Binder design against a DUF2877 domain-containing protein from Actinomycetes

Target: MDVSVPPLPDTAGSVAAQAIPPAAVTELVGPVPARLGTGDVVRVVGRGDGLTPLGDDIVCGWLAVHRAAGVDTPEIDAAVRSCLDRTTLLSATLLDCAIHGEVIAEFAAYVASLGSVAEPARAAALAAVGHTSGGGMLYGARLALTALQGVAA

Starting binder: MSVKEFLKNAIEYLKTGDEKYAEILINGEVEPHKDLNSIKALPLREEILKNSEEAQKYAGQLSEDERKMFAFIISALELLVERQERKKAAQ

Modelled complex:
């Protein structure tokens, strides 16, 4: 109905399609650990080329998946807000949207498709927007999904 | 601003990366169409392309990477328009 990311489907956790290779991410923004901490956010925001630097896109995807899981991340949110002046106006605005679970339609469709036969197509559609923007969001989404699955008992 | 002006600024942002265009797009108001179908019921990208010779001309001149960036900018701006409308309704 609106811009809110849908809740994670119960089948979330299937192997997802293509993301930017980890080596390419490291080359562009430096190391991004599997468990994203506040120091990592401060380091990667604004890192990368273009109108939405790759670091911001990764953080956007990570935040949005946590919101889709119903998980608040107040320390990460504060870290993001502390460095919004280090990046573009568009990216800062999109990061603030992601803190509130507000995402572009391609990302919302990807999340809704998790665990279904539609997932590879939705991941490809997301990855196709922007030079690295959709791919970065997909990468961040994968980090968050892996972290949330590792906590599930 | 008109839908045509909105598109022109979005194209200039894509071409130049100049933050002044981002400020115009994010903080400006697209002229509210009395017909909500042109903004809220239809994707903004379809409405822009349907009603703008400039968009059609520009789309034909874009490289593959530029088309990807244009699609992203339009998707991002659709999100921001919806967010702005929610803020106005909350005032």
């Amino acid at each position: 109905m609106d811009v809110s990311v849908p809740p994670l489907p119960d089948t979330a956790g299937s192997v997802a399609a293509q993301a930017i290779p980890p080596a390419a991410v490291t080359e562009l923004v430096g190391p991004v650990p599997a468990r994203l901490g506040t120091g990592d956010v401060v380091r990667v925001v604004g890192r990368g080329d273009g109108l939405t630097p790759l670091g911001d896109d990764i953080v956007c995807g990570w935040l949005a998946v946590h919101r889709a899981a119903g998980v608040d991340t107040p320390e990460i949110d504060a870290a993001v807000r502390s460095c919004l002046d280090r990046t573009t106006l568009l990216s800062a605005t999109l990061l603030d949207c992601a803190i509130h679970g507000e995402v572009i339609a391609e990302f919302a469709a990807y999340v809704a498709s998790l665990g279904s036969v539609a997932e590879p197509a939705r991941a490809a559609a997301l990855a196709a927007v922007g030079h690295t923007s959709g791919g970065g969001m997909l990468y961040g989404a994968r980090l968050a999904l892996t972290a949330l699955q590792g906590v599930a008992a | 601003m008109s839908v045509k002006e909105f598109l022109k600024n979005a194209i200039e942002y894509l071409k130049t990366g100049d933050e002044k265009y981002a400020e115009i797009l994010i903080n400006g108001e697209v002229e509210p169409h009395k017909d909500l179908n042109s903004i809220k019921a239809l994707p903004l990208r379809e409405e822009i392309l349907k009603n703008s010779e400039e968009a059609q001309k520009y789309a034909g001149q874009l490289s593959e990477d530029e088309r990807k960036m244009f699609a992203f900018i339009i998707s991002a701006l659709e999100l921001l328009v919806e967010r702005q409308e929610r803020k106005k309704a909350a005032q």

All structures here are modelled, and every effect on binding is a prediction rather than a measurement.

1. Problem: After the binder swaps E19→Q, F72→Y, A76→I and L80→V, does predicted binding go down? Solution: No, it stays about level. On helix 4, I76 adds contact with target L90, but the shorter V80 loses target T93. On helix 2, Q19 lacks the glutamate's hydrogen bond to the target's L89 backbone. Gains and losses may cancel, and the starting binder remains the working design.

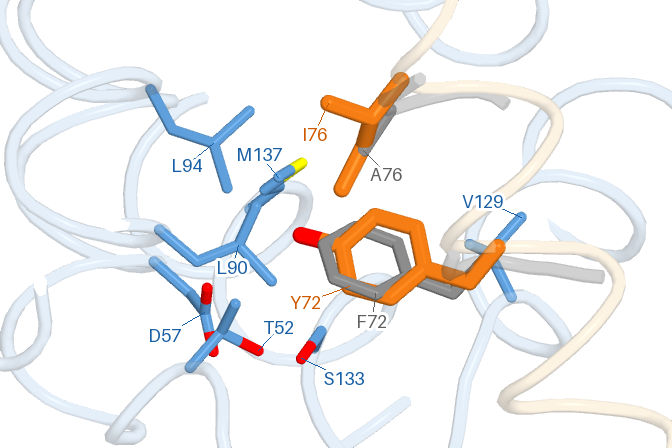
F72→Y and A76→I near target L90, L94 and M137, with old side chains gray, new ones orange and target residues blue. Dashes in these pictures mark polar contacts in a single prediction; the text follows the consensus of the predictions, so the two can differ.

2. Problem: What do Y13→N, D65→E, F72→Y and A76→D do to binding? Solution: They are predicted to impair it severely. The mutant has no reliable placement on the target. Plausibly, D76 buries a charge against target L94, and N13 cannot cover target L51 and L90 as tyrosine does.

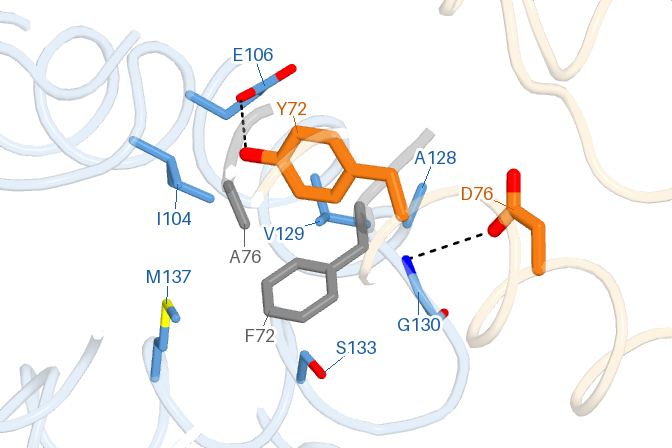
F72→Y and A76→D near target I104, V129 and M137.

3. Problem: With M69→E, A71→K, E82→A and E85→K, is predicted binding stronger or weaker? Solution: Stronger. Binder E69 gives up methionine's contact with target L51 but hydrogen-bonds to the backbone of target H131. A82 still meets target V3, while K71 and K85 make little or no contact. The new bond may help, though no swap is isolated. All four enter the working design.

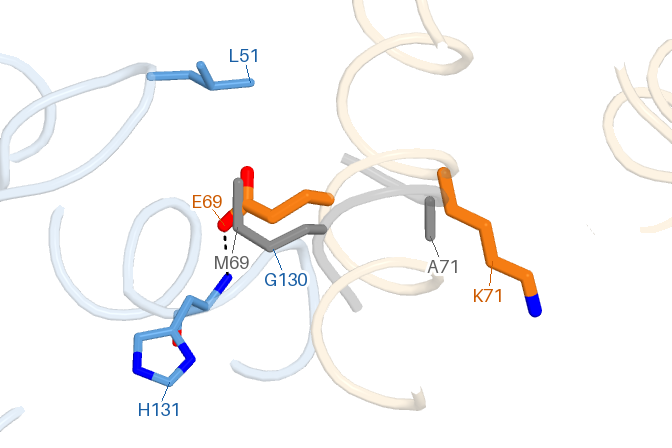
M69→E and A71→K with target L51, G130 and H131.

4. Problem: Which way does Y13→F move predicted binding? Solution: Downward. Tyrosine on helix 1 lies against target L51 and L90, whereas phenylalanine keeps no stable contact. Only a hydroxyl is removed, so that group may help position the ring.

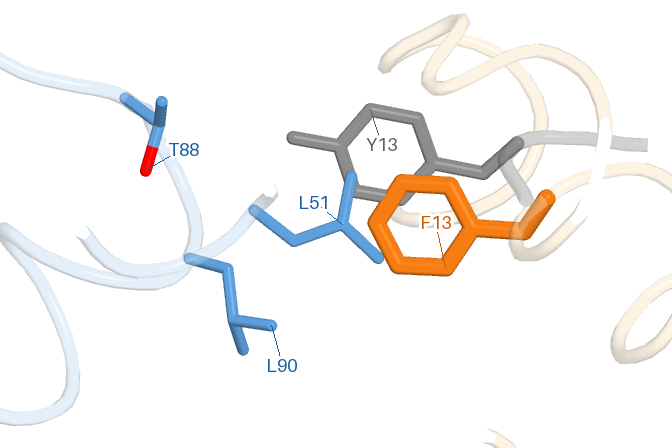
Y13→F with target L51, T88 and L90.

5. Problem: After D65→L, A76→K, L79→M and K85→E, does predicted binding fall? Solution: Yes, steeply. The model finds no convincing complex. K76 would bring a long, charged chain toward target L94 and I104, and M79 may disturb leucine's fit among target V3, C97 and V103. Either could contribute.

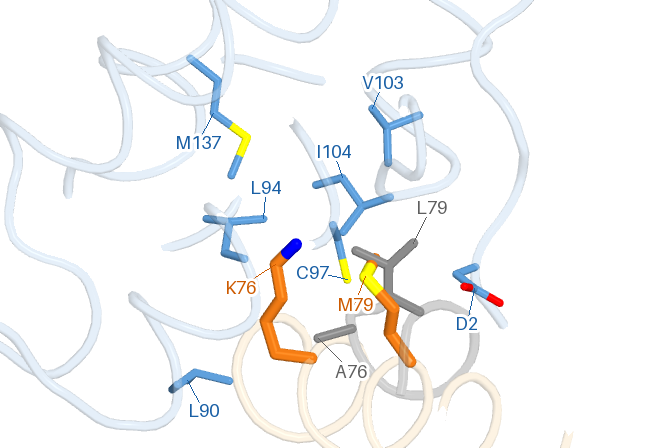
L79→M and A76→K near target L94, C97 and V103.

6. Problem: Explain the effect of E69→H, S75→R, L79→K and R83→T. Solution: They greatly impair predicted binding, leaving the binder's position uncertain. The swaps remove side chains that hydrogen-bond to target H131 and E106 and form a salt bridge with target D96. K79 also puts a charge in a largely hydrophobic patch. The blame cannot be divided.

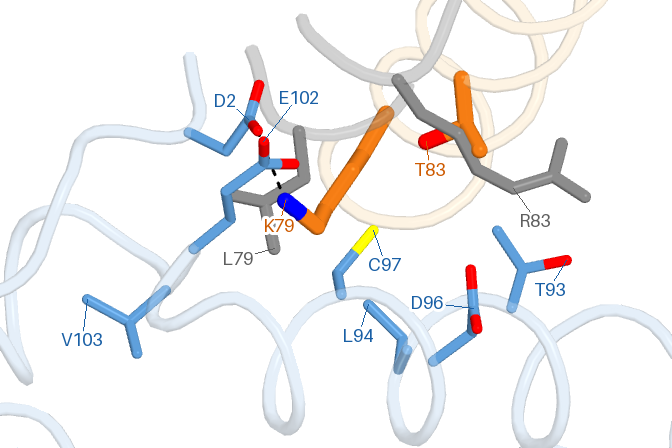
L79→K and R83→T near target D96, C97 and E102.

7. Problem: Is the E29→I mutant expected to bind more strongly or more weakly? Solution: More strongly. Neither side chain at this loop position holds a contact with the target, yet binder A76 and L80 now settle against target L94 and T93. The effect seems indirect, perhaps through the seating of helix 4. I29 joins the working design.

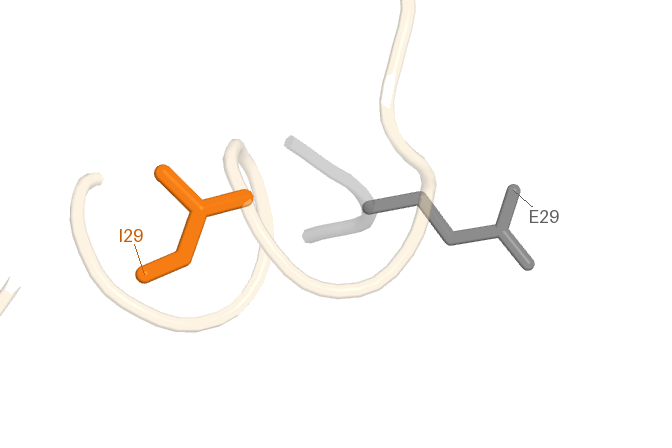
E29→I, with no target residue near enough to draw.

8. Problem: For K71→I with F72→Y, in which direction does predicted binding change? Solution: It deteriorates. I71 loses lysine's faint contacts with target E106 and V129. Y72 keeps the ring's neighbors and adds target I104, but binder I26 leaves target L90. A hydroxyl may be awkward in this mostly nonpolar pocket, although mutant 1 carries it without net loss.

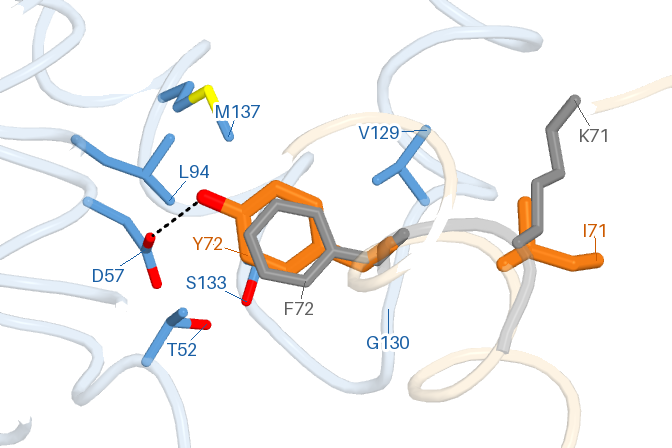
F72→Y and K71→I near target T52, L94 and M137.

9. Problem: Do E19→D, A22→G, D65→N and F72→A lower predicted binding? Solution: No, it holds roughly steady. A72 all but empties the pocket lined by target L94, V129 and M137. D19 and N65 preserve their hydrogen bonds, and new contacts may compensate: binder Y13 bonds to the target's L90 backbone, and binder L14 reaches target L51. The working design is unchanged.

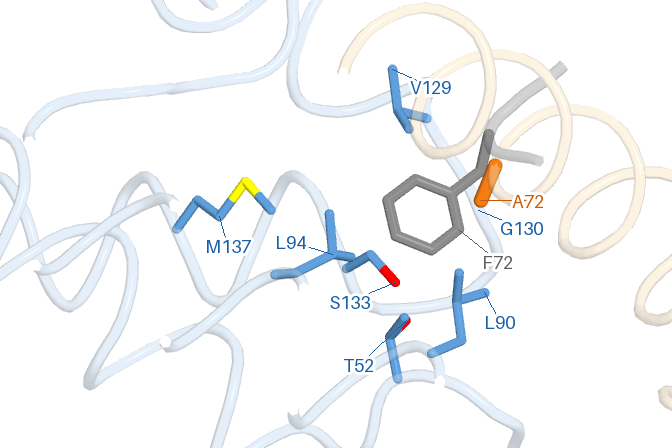
F72→A with target L94, V129 and M137.

10. Problem: How do R45→L and G60→D affect binding? Solution: They are predicted to enhance it greatly. Both lie on helix 3, with no lasting target contact before or after, but the interface rearranges. Binder L14 now nestles against target L51 and L90 and forms a backbone-to-backbone hydrogen bond with L90. Binder Y13 releases target L51, and binder E19 releases target T88 and L89. The contacts do not show how either swap causes this. Both enter the working design.

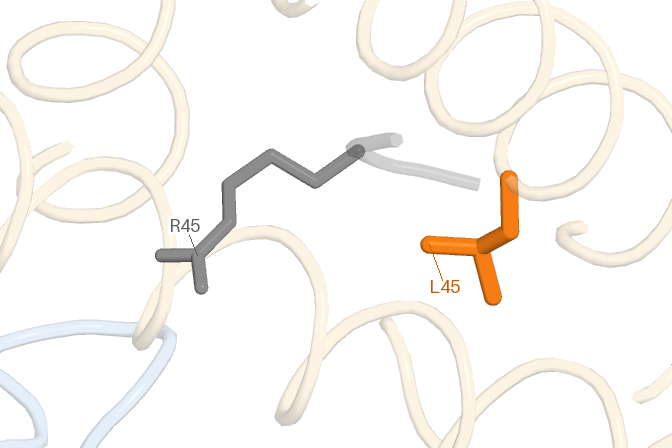
R45→L, with the old binder overlaid on the new pose and no target residue near enough to draw.

11. Problem: Stronger or weaker, with K15→A, K34→Y, L36→I and A76→R? Solution: Far weaker, by prediction. No dependable pose emerges. Binder K15 normally rests on target L51 and T88, and binder L36 on target L89 and T93, so both patches may suffer. R76 would also force a bulky charge against target L90 and L94.

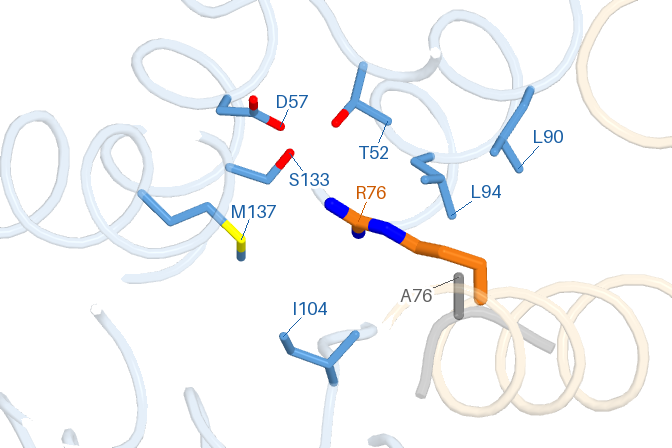
A76→R near target L90, L94 and I104.

12. Problem: Give the direction of predicted binding for E69→A. Solution: Sharply downward. Glutamate here only brushes target L51, G130 and H131, and alanine retains just a graze of G130. Such light contacts hardly explain the loss, though the charge or reach of glutamate may matter.

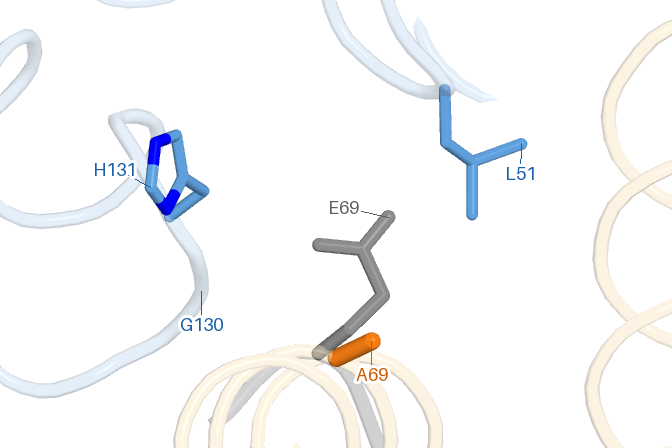
E69→A with target L51, G130 and H131.

13. Problem: After F72→L and R86→V, is predicted binding reduced? Solution: No, it is about the same. L72 keeps target L51, T52 and V129 but misses L94 and M137. V86 gives up salt bridges to target D2 and E102, while binder K71 gains contact with target V129. Neither the ring nor those bridges appears essential. The working design keeps F72 and R86.

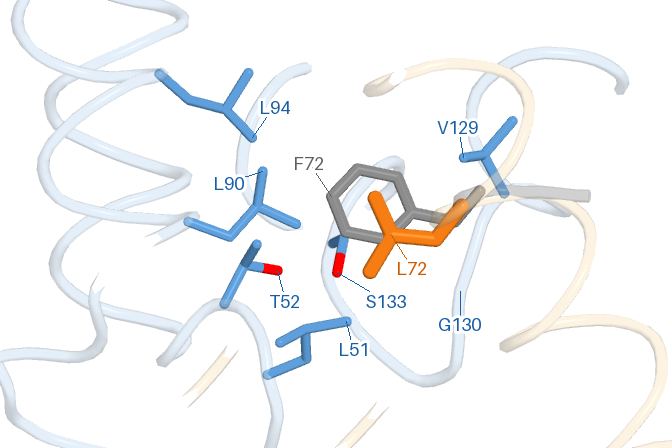
F72→L with target L51, T52 and V129.

14. Problem: What follows from G17→I, N37→S, I73→Y and R83→V? Solution: Predicted binding is badly impaired. Valine cannot reproduce arginine's salt bridges to target D96 and E102 or its hydrogen bond to target H100. Y73 scarcely meets target L51, where isoleucine fits closely, and binder L14 loses its hold on target L51 and L90. Any of these losses could matter.

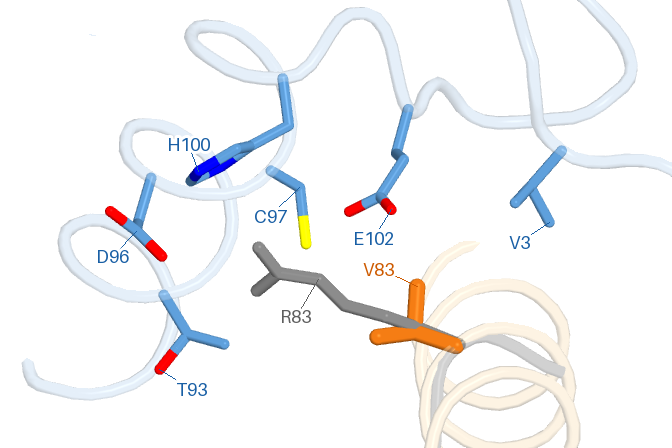
R83→V with target D96, H100 and E102.

15. Problem: Choose stronger or weaker for L14→A, E69→M, K71→E and R86→K. Solution: Much weaker, the model predicts. A14 detaches from target L51 and L90, and binder K15 loses its backbone bond to target L89. K86 keeps the bridge to target E102, though not D2. Since mutant 13 tolerates valine there, the loss of L14 or E69 is the likelier cause.

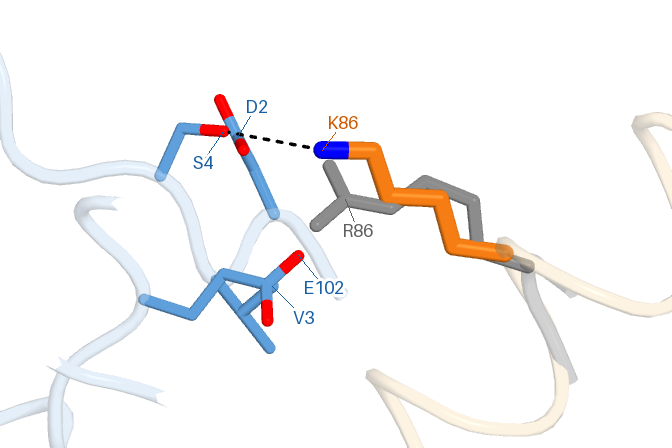
R86→K with target D2, S4 and E102.

The best design overall is mutant 10, predicted to bind far better than the start. It carries E29→I, R45→L, G60→D, M69→E, A71→K, E82→A and E85→K.

Final binder: MSVKEFLKNAIEYLKTGDEKYAEILINGIVEPHKDLNSIKALPLLEEILKNSEEAQKYADQLSEDERKEFKFIISALELLVARQKRKKAAQ

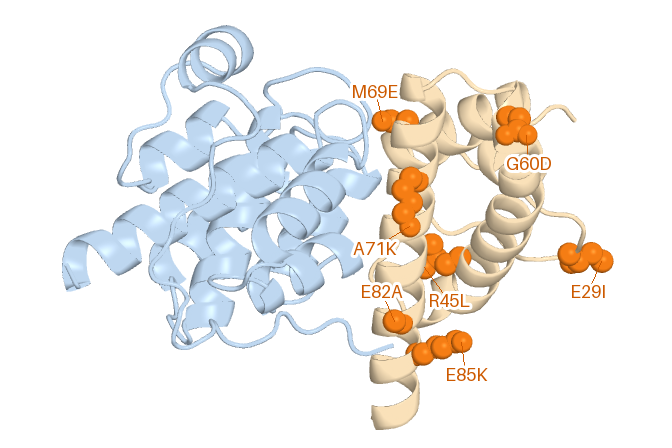
The final complex, with the target pale blue, the binder pale orange and side chains changed from the start as orange spheres.

The predictions favor nonpolar cover for target L51, L89, L90, T93 and L94, supplied by binder L14, L36, I73, A76 and L80. Backbone hydrogen bonds join binder L14, K15 and K68 to target L90, L89 and G130. Binder L79 suits the patch around target V3, C97 and V103, S75 offers a hydroxyl to target E106, and R83 pairs with acidic target D96 and E102. Binder positions 72 and 86 appear more forgiving.

The predictions also favor keeping binder Y13 and E69, along with I29, L45 and D60 away from the interface. They argue against charge at position 76 or 79 and against shortening L14 or R83, although that evidence comes from combined swaps.